# Designing a minibinder for an RES domain-containing protein

A phenylalanine on one of the target's strands lies at the centre of this binding site, with side chains from several binder strands gathered around its ring. The target is an RES domain-containing protein from the Terrabacteria group, possibly a single domain of it, and the binder is an 86-residue minibinder.

Target sequence: MSPSRTTVAQQGPRDGVDLADFPSEESRGTTFYRAKRHDRGAWWFASTEPDADGIDGGRFDLAVPRGTCYWADSVEVAVRERLAHHVLTTNTVFASRAREMVVVSARASRGRRFADVTHPAAVRSGVGAELQTMTDYRVPQAWARAFDAVGFAGVRYSTRFTSDAAANAWAVFGDAGVPKRPRPERVHRDGVTACREAGIRVVEDGSTTGPEHFTFVTPPD

Starting binder sequence: GFRMSAAYVDNSLLLYFVAPDKETAKKLKKILKNELKKDFGYDIGAEIPKIDGKAHLYVAITNVKDRKEAKSIVKEAIEIAEKLLS

Every structure described here, and every gain, loss or neutral effect, is computed rather than measured. Each mutant is built on and compared with the baseline, the best design so far.

## Strand 3 and the rim of the site

What happens with E47I, on the binder's third strand?

Result: Predicted binding is essentially unchanged. Binder Glu47 lies against target His86 and forms a salt bridge with target Arg97, whereas isoleucine finds no lasting partner. New contacts, including binder Ile48 against target Arg97 and Glu100, may compensate. The starting design remains the baseline.

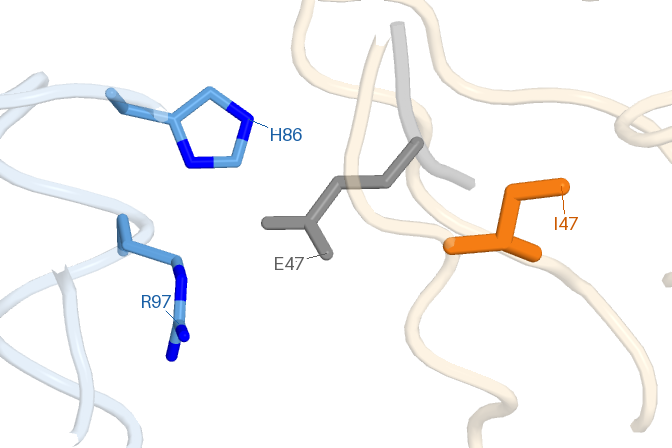
E47I beside target His86 and Arg97, with the old side chain gray, the new one orange and target residues blue. Throughout, dashed lines are the polar contacts of just the one model drawn; some don't hold up in repeat predictions, and the text doesn't count them.

How does A7Y+T62S+R67F, spanning strand 1, strand 4 and helix 2, compare?

Result: It ranks about the same and is not kept. Binder Tyr7 reaches beyond target Phe94 to Val203 and Pro219, and binder Phe67 adds target Thr218 to its position's contact with Phe216. Binder Ser62 stays peripheral. The binder shifts, however, and its Ala6 and Lys71 leave target Phe214, perhaps offsetting the gains.

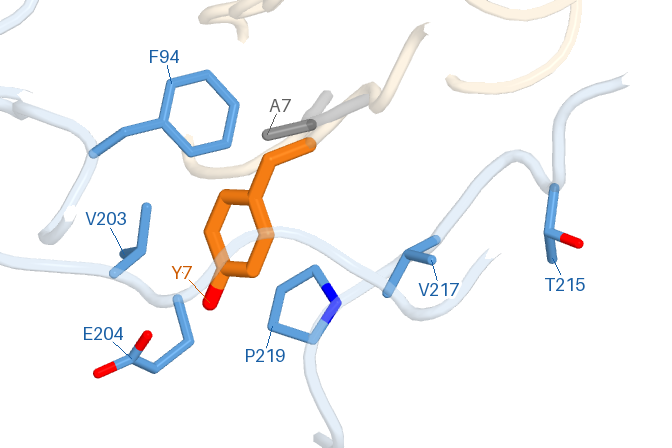
A7Y with target Phe94, Val203, Val217 and Pro219.

What follows from L15M+I51V+I78W, in strand 2, a loop and helix 2?

Result: Predicted affinity holds level, and the baseline stands. Binder Ile78 rests on target Pro211, and tryptophan spreads across Thr208 to Pro211 in a shifted pose. The shorter binder Val51 loses target Glu100, while binder position 15 still only grazes target Phe94. Covering more of the target's loop brings no net benefit here.

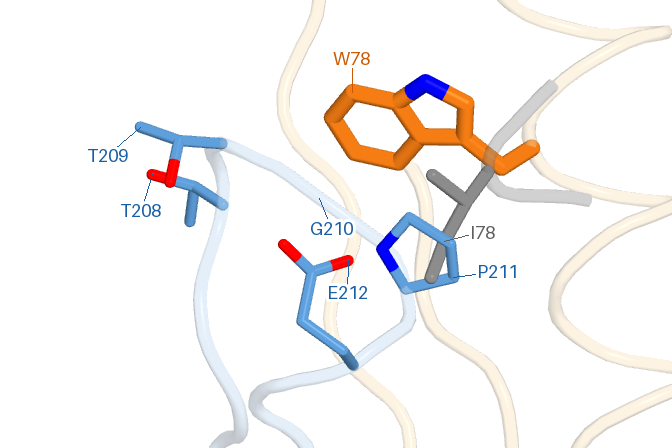
I78W beside the target stretch from Thr208 to Glu212.

What if the charge on strand 3 is removed with E47Q?

Result: Predicted binding is reduced, so the replacement is dropped. The salt bridge to target Arg97 disappears, the pose moves, and glutamine merely brushes target His86, Arg97 and nearby residues. Lost charge cannot be the whole explanation, since E47I is tolerated. Glutamine may lack the compensating packing seen in that mutant.

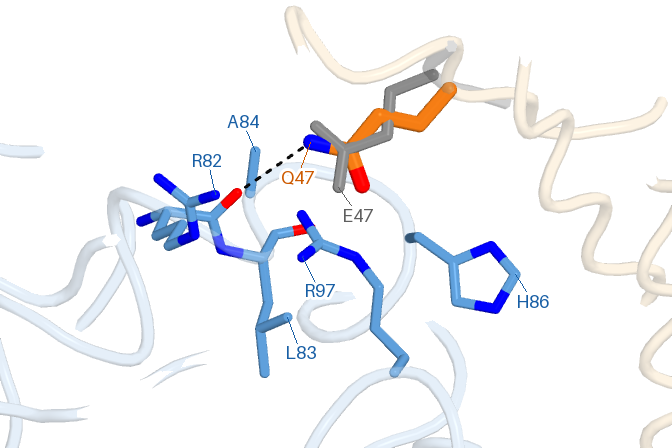
E47Q near target His86 and Arg97, with the old binder laid onto the new pose.

## Strand 1 and the face of the sheet

How does the first strand respond to R3H+S5H+A6M?

Result: The mutant ranks far worse and is discarded. In the baseline, binder Arg3 and Ser5 meet target Asp205, the arginine through a salt bridge, while binder Ala6 touches target Phe214 and pairs with the Thr215 backbone. The mutant cannot be placed reliably, so crowding and charge loss are only possible causes.

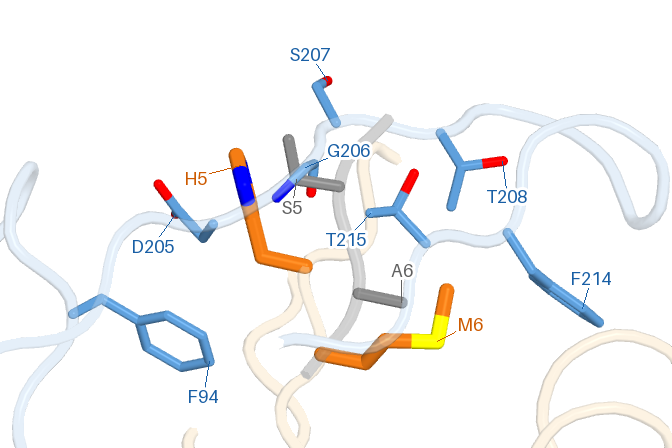
A6M and S5H with target Phe94, Asp205, Phe214 and Thr215.

What is the effect of I51V+Y58K+K71R, in a loop, strand 4 and helix 2?

Result: Predicted affinity decreases sharply, with no dependable pose, and the baseline stays. Binder Tyr58 normally sits among target His86, Phe94 and Arg97 and hydrogen-bonds to Ser96. Lysine would remove the ring and put a positive charge near an arginine. This is a plausible cause, although binder Ile51, against target Glu100, and binder Lys71, against target Phe214 and Phe216, change too.

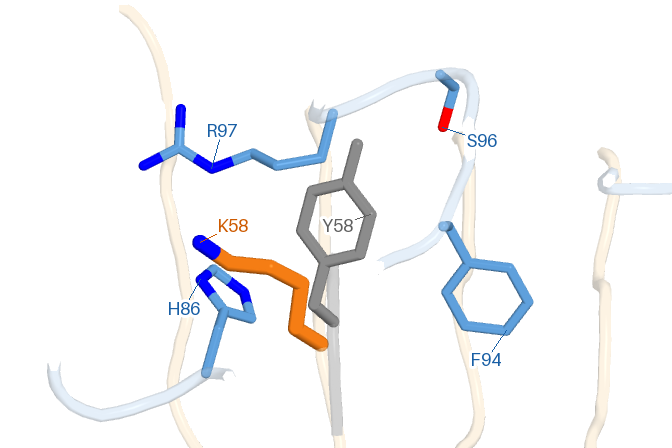
Y58K laid onto the earlier pose, with target His86, Phe94, Ser96 and Arg97.

Where does A6L+K50R+I51S, in strand 1 and the loop after strand 3, rank?

Result: It is about level with the baseline and is set aside. As the binder shifts, its Leu6 trades target Phe214 for Phe216, and a backbone bond with target Thr215 for one with Gly206. Neither new loop residue holds a contact. Position 6 can evidently accept a larger side chain, at least with rearrangement.

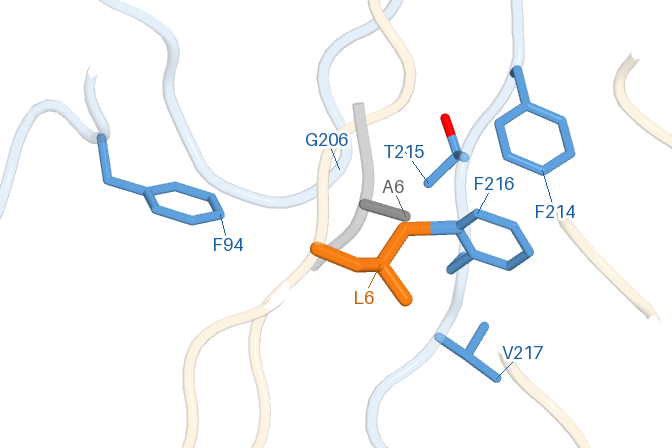
A6L with target Gly206, Phe214, Thr215 and Phe216.

What does Y8V+L14K+I51S do to strands 1 and 2 and that same loop?

Result: It is predicted to destabilize the complex greatly and is rejected. Binder Tyr8 ordinarily leans on target Phe216 and pairs with the Val217 backbone, while binder Leu14 covers target Thr90, Thr92 and Phe94. Losing nonpolar surface at both places may be costly, but no trustworthy pose emerges and no single replacement can be blamed.

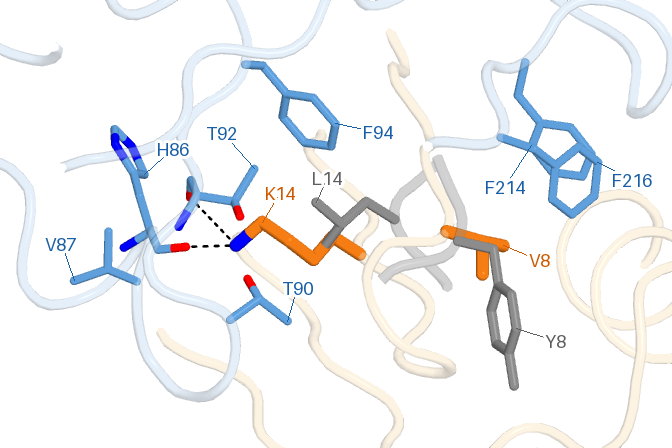
L14K and Y8V with target Thr90, Thr92, Phe94 and Phe216.

How does R3S+A7H+Y8K, all on strand 1, fare?

Result: It underperforms in silico and is not adopted. Binder His7 keeps target Phe94 and adds Val203, but binder Ser3 loses the salt bridge to target Asp205, and binder Lys8 loses target Phe216 and Val217. Both mutants lacking Tyr8 rank worse, which suggests that its ring matters.

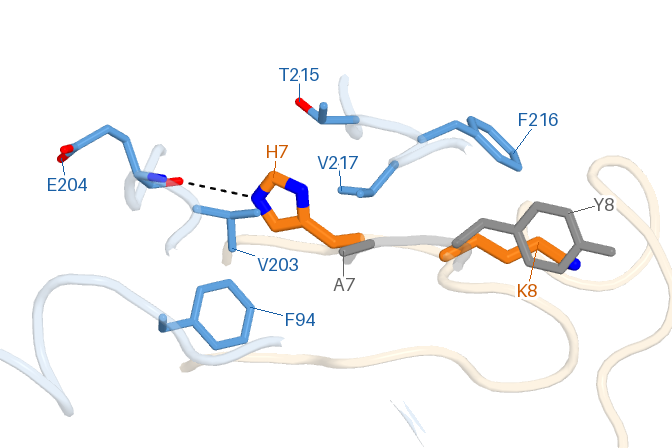
A7H and Y8K with target Phe94, Val203, Phe216 and Val217.

What comes of A7V+Y16N+A60I, across strands 1, 2 and 4?

Result: Predicted binding is improved, and this mutant becomes the baseline. Binder Val7 extends from target Phe94 to Val203 and Val217, a nonpolar cluster suited to its branched side chain. Binder Asn16 retains tyrosine's contact with target Phe94 and hydrogen bond to Ser96, and now hydrogen-bonds to Asp205 as well. Binder Ile60 reaches target His86, where alanine had no stable contact. Any of the three may contribute.

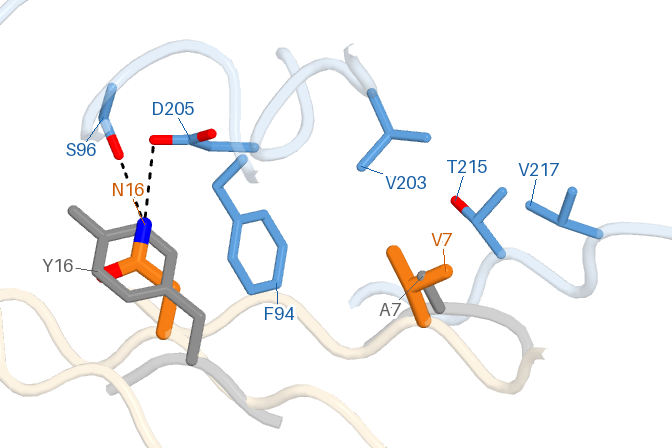
A7V and Y16N with target Phe94, Ser96, Val203, Asp205 and Val217.

On this baseline, what does M4I+L14K+G41A do in strands 1 and 2 and a loop?

Result: Predicted affinity is little changed, and the mutant is not retained. Binder Lys14 still lies across target Thr92 and Phe94, and adds hydrogen bonds to target Thr90 and the His86 and Thr92 backbones. Its hydrocarbon stem may substitute for leucine, so lysine here is not always harmful. In the shifted pose, binder Ile4 pairs with the backbone of target His213 and Thr215. Binder Ala41 makes no lasting contact.

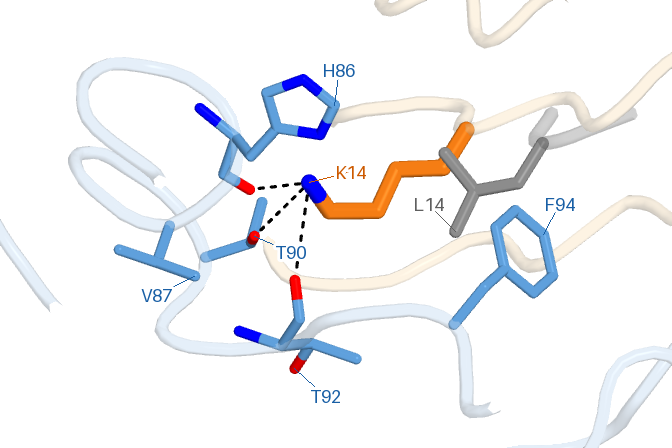
L14K with target His86, Thr90, Thr92 and Phe94.

How does the complex respond to Y58A+R67Y+E82Q, in strand 4 and helix 2?

Result: Predicted affinity decreases, leaving the baseline in place. Binder Ala58 gives up tyrosine's packing around target Phe94 and its hydrogen bonds to Ser96 and the Arg97 backbone. Binder Tyr67 loses target Phe216, and binder position 82 stays out of contact. This again points to Tyr58, though it is never replaced alone.

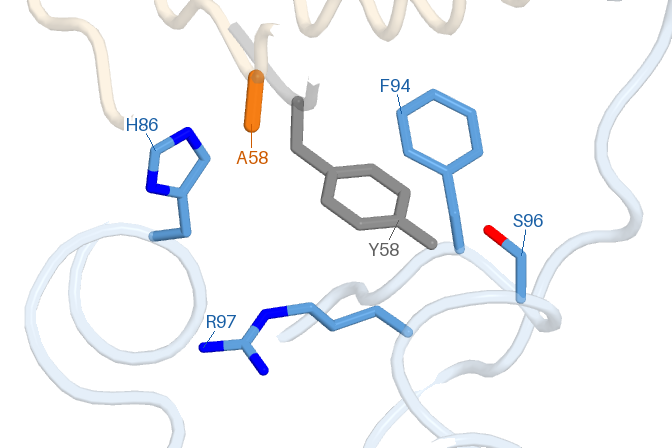
Y58A with target His86, Phe94, Ser96 and Arg97.

## The loops and the histidine pair

What does D10N do in the loop between strands 1 and 2?

Result: It is predicted to stabilize the complex and is carried forward. Binder Asp10 only skims target Thr90 and Pro219, whereas asparagine hydrogen-bonds to the target Thr89 backbone. The pose adjusts, with binder Ser12 also bonding to Thr89 and binder Leu14 regaining target Thr90. An amide can donate a hydrogen bond where a carboxylate cannot, which probably explains the gain.

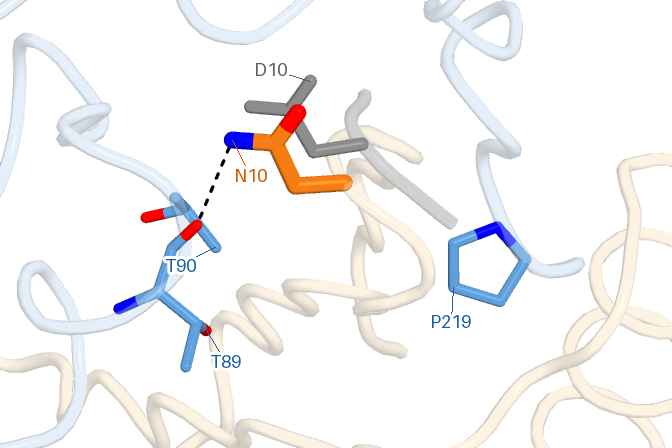
D10N with target Thr89, Thr90 and Pro219.

Where does F2N+Y42K+K71A, in two loops and helix 2, leave the design?

Result: Predicted binding is about the same, so the baseline holds. Binder Asn2 settles against target Ser207, binder Ala71 meets target Phe214, and binder position 42 remains unengaged. The shifted strand 1 gains backbone hydrogen bonds, and the contacts do not explain why no benefit follows.

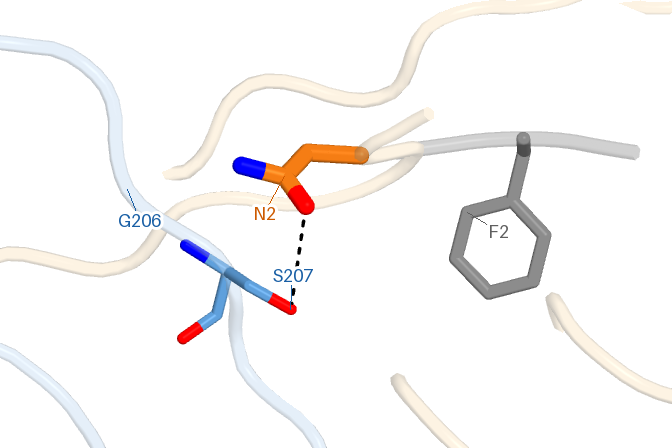
F2N near target Gly206 and Ser207, with the old binder laid onto the new pose.

What about D39N+G45K+E47I, in helix 1 and strand 3?

Result: This mutant outperforms the baseline in silico and replaces it. Binder Lys45 supplies a side chain, absent in glycine, that rests on target His85. Binder Ile47 meets target His86, and binder Ile51 gains target His38, while binder Asn39 has no steady partner. Glu47 has already lost its salt bridge in the preceding baseline, so E47I may now add packing at little cost. Its share is not isolated.

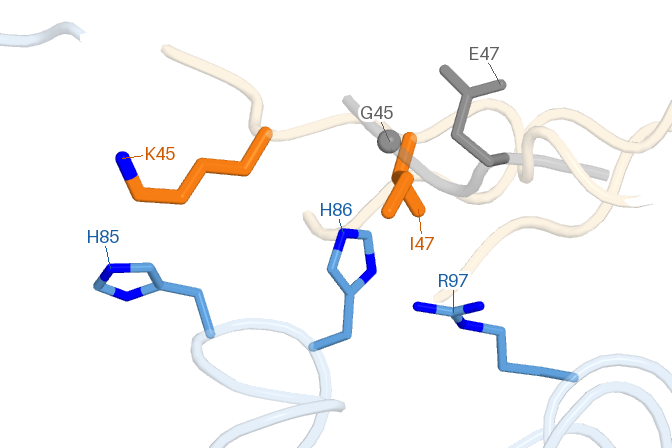
E47I and G45K near target His85, His86 and Arg97, with the old binder laid onto the new pose.

## The beginning of strand 1

What does M4I do by itself?

Result: Predicted affinity is effectively unchanged, and methionine stays. In this baseline, binder Met4 touches target Phe214 and makes backbone hydrogen bonds with His213 and Thr215. Isoleucine keeps only glancing contacts, suggesting that the pairing at this position is dispensable.

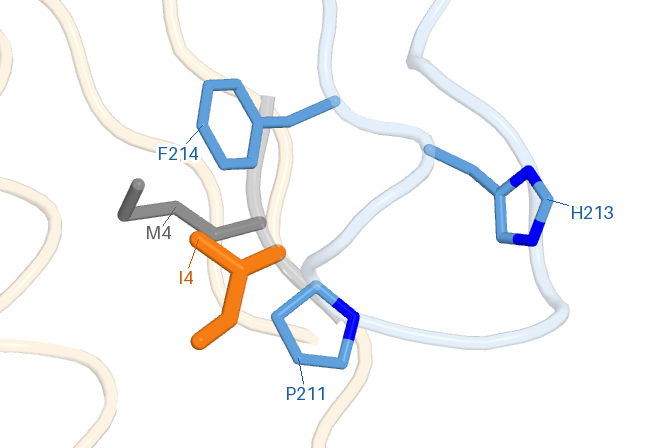
M4I with target Pro211, His213 and Phe214.

How does R3K+M4I+Y42L, adding a strand neighbour and a loop position, compare?

Result: It ranks alongside the baseline and is not taken up. Binder Lys3 loses arginine's contact with target Thr208, binder Ile4 disengages, and binder Leu42 finds no partner. The tip of this strand seems to contribute little.

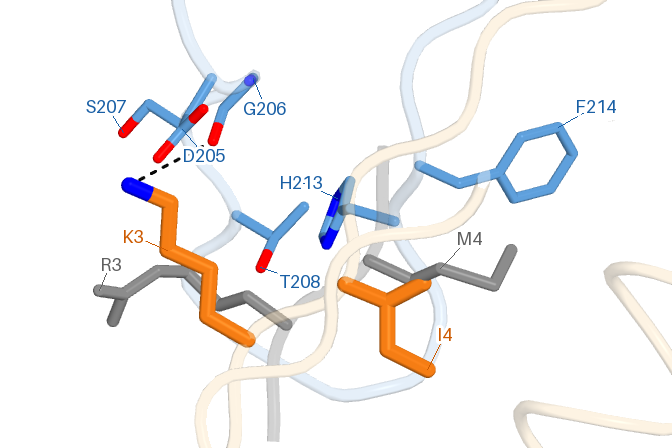
R3K and M4I with target Asp205, Thr208, His213 and Phe214.

What is the outcome of M4I+P49I+V59I, in strand 1, a loop and strand 4?

Result: The effect on predicted binding is neutral, and the baseline is retained. Binder Ile49 engages target Arg97 and Glu100 more fully than proline does, while binder position 59 still hardly reaches target His86. Lost contacts at binder positions 4, 47 and 51 may cancel any gain.

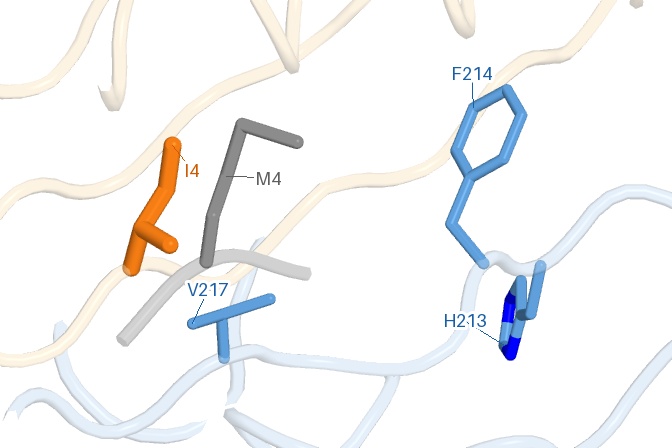
M4I with target His213, Phe214 and Val217.

## The whole interface

The best design carries A7V+D10N+Y16N+D39N+G45K+E47I+A60I. It ranks far better than the start, and its interface is predicted with confidence.

Final binder sequence: GFRMSAVYVNNSLLLNFVAPDKETAKKLKKILKNELKKNFGYDIKAIIPKIDGKAHLYVIITNVKDRKEAKSIVKEAIEIAEKLLS

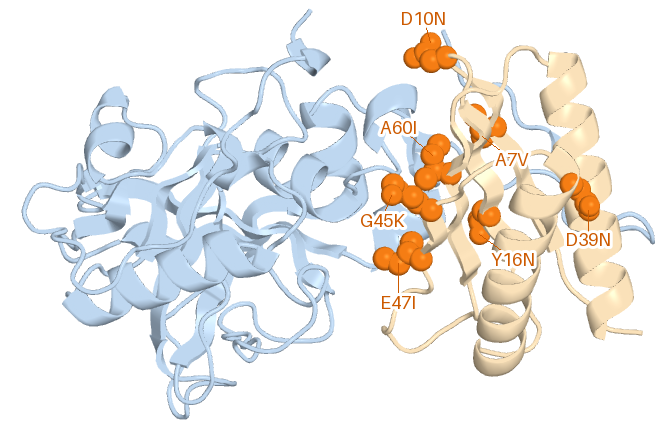
The final complex, with the target pale blue, the binder pale orange and side chains that differ from the start as orange spheres.

Around target Phe94, the predictions favor a compact nonpolar side chain at binder position 7, leucine or a similar hydrocarbon stem at 14, and tyrosine at 58. They favor amides at the polar edges, with binder Asn16 facing target Ser96 and Asp205, and binder Asn10 facing the target Thr89 backbone. Only the gain from Asn10 is shown in isolation.

On one flank, the favored design sets binder Lys45 against target His85, and binder Ile47 and Ile60 against target His86. On the other, binder Ala6 pairs with the backbone of target Thr215 and Val217, while binder Tyr8 and helix 2 cover target Phe214 and Phe216.

The predictions argue against combinations that remove the aromatic rings at binder positions 8 or 58, against changing positions 3, 5 and 6 together to histidines and methionine, and against glutamine at 47. Extra bulk at the rim brings no clear predicted benefit, so the priority is to keep the target's phenylalanines covered and give the neighbouring polar groups hydrogen-bond partners.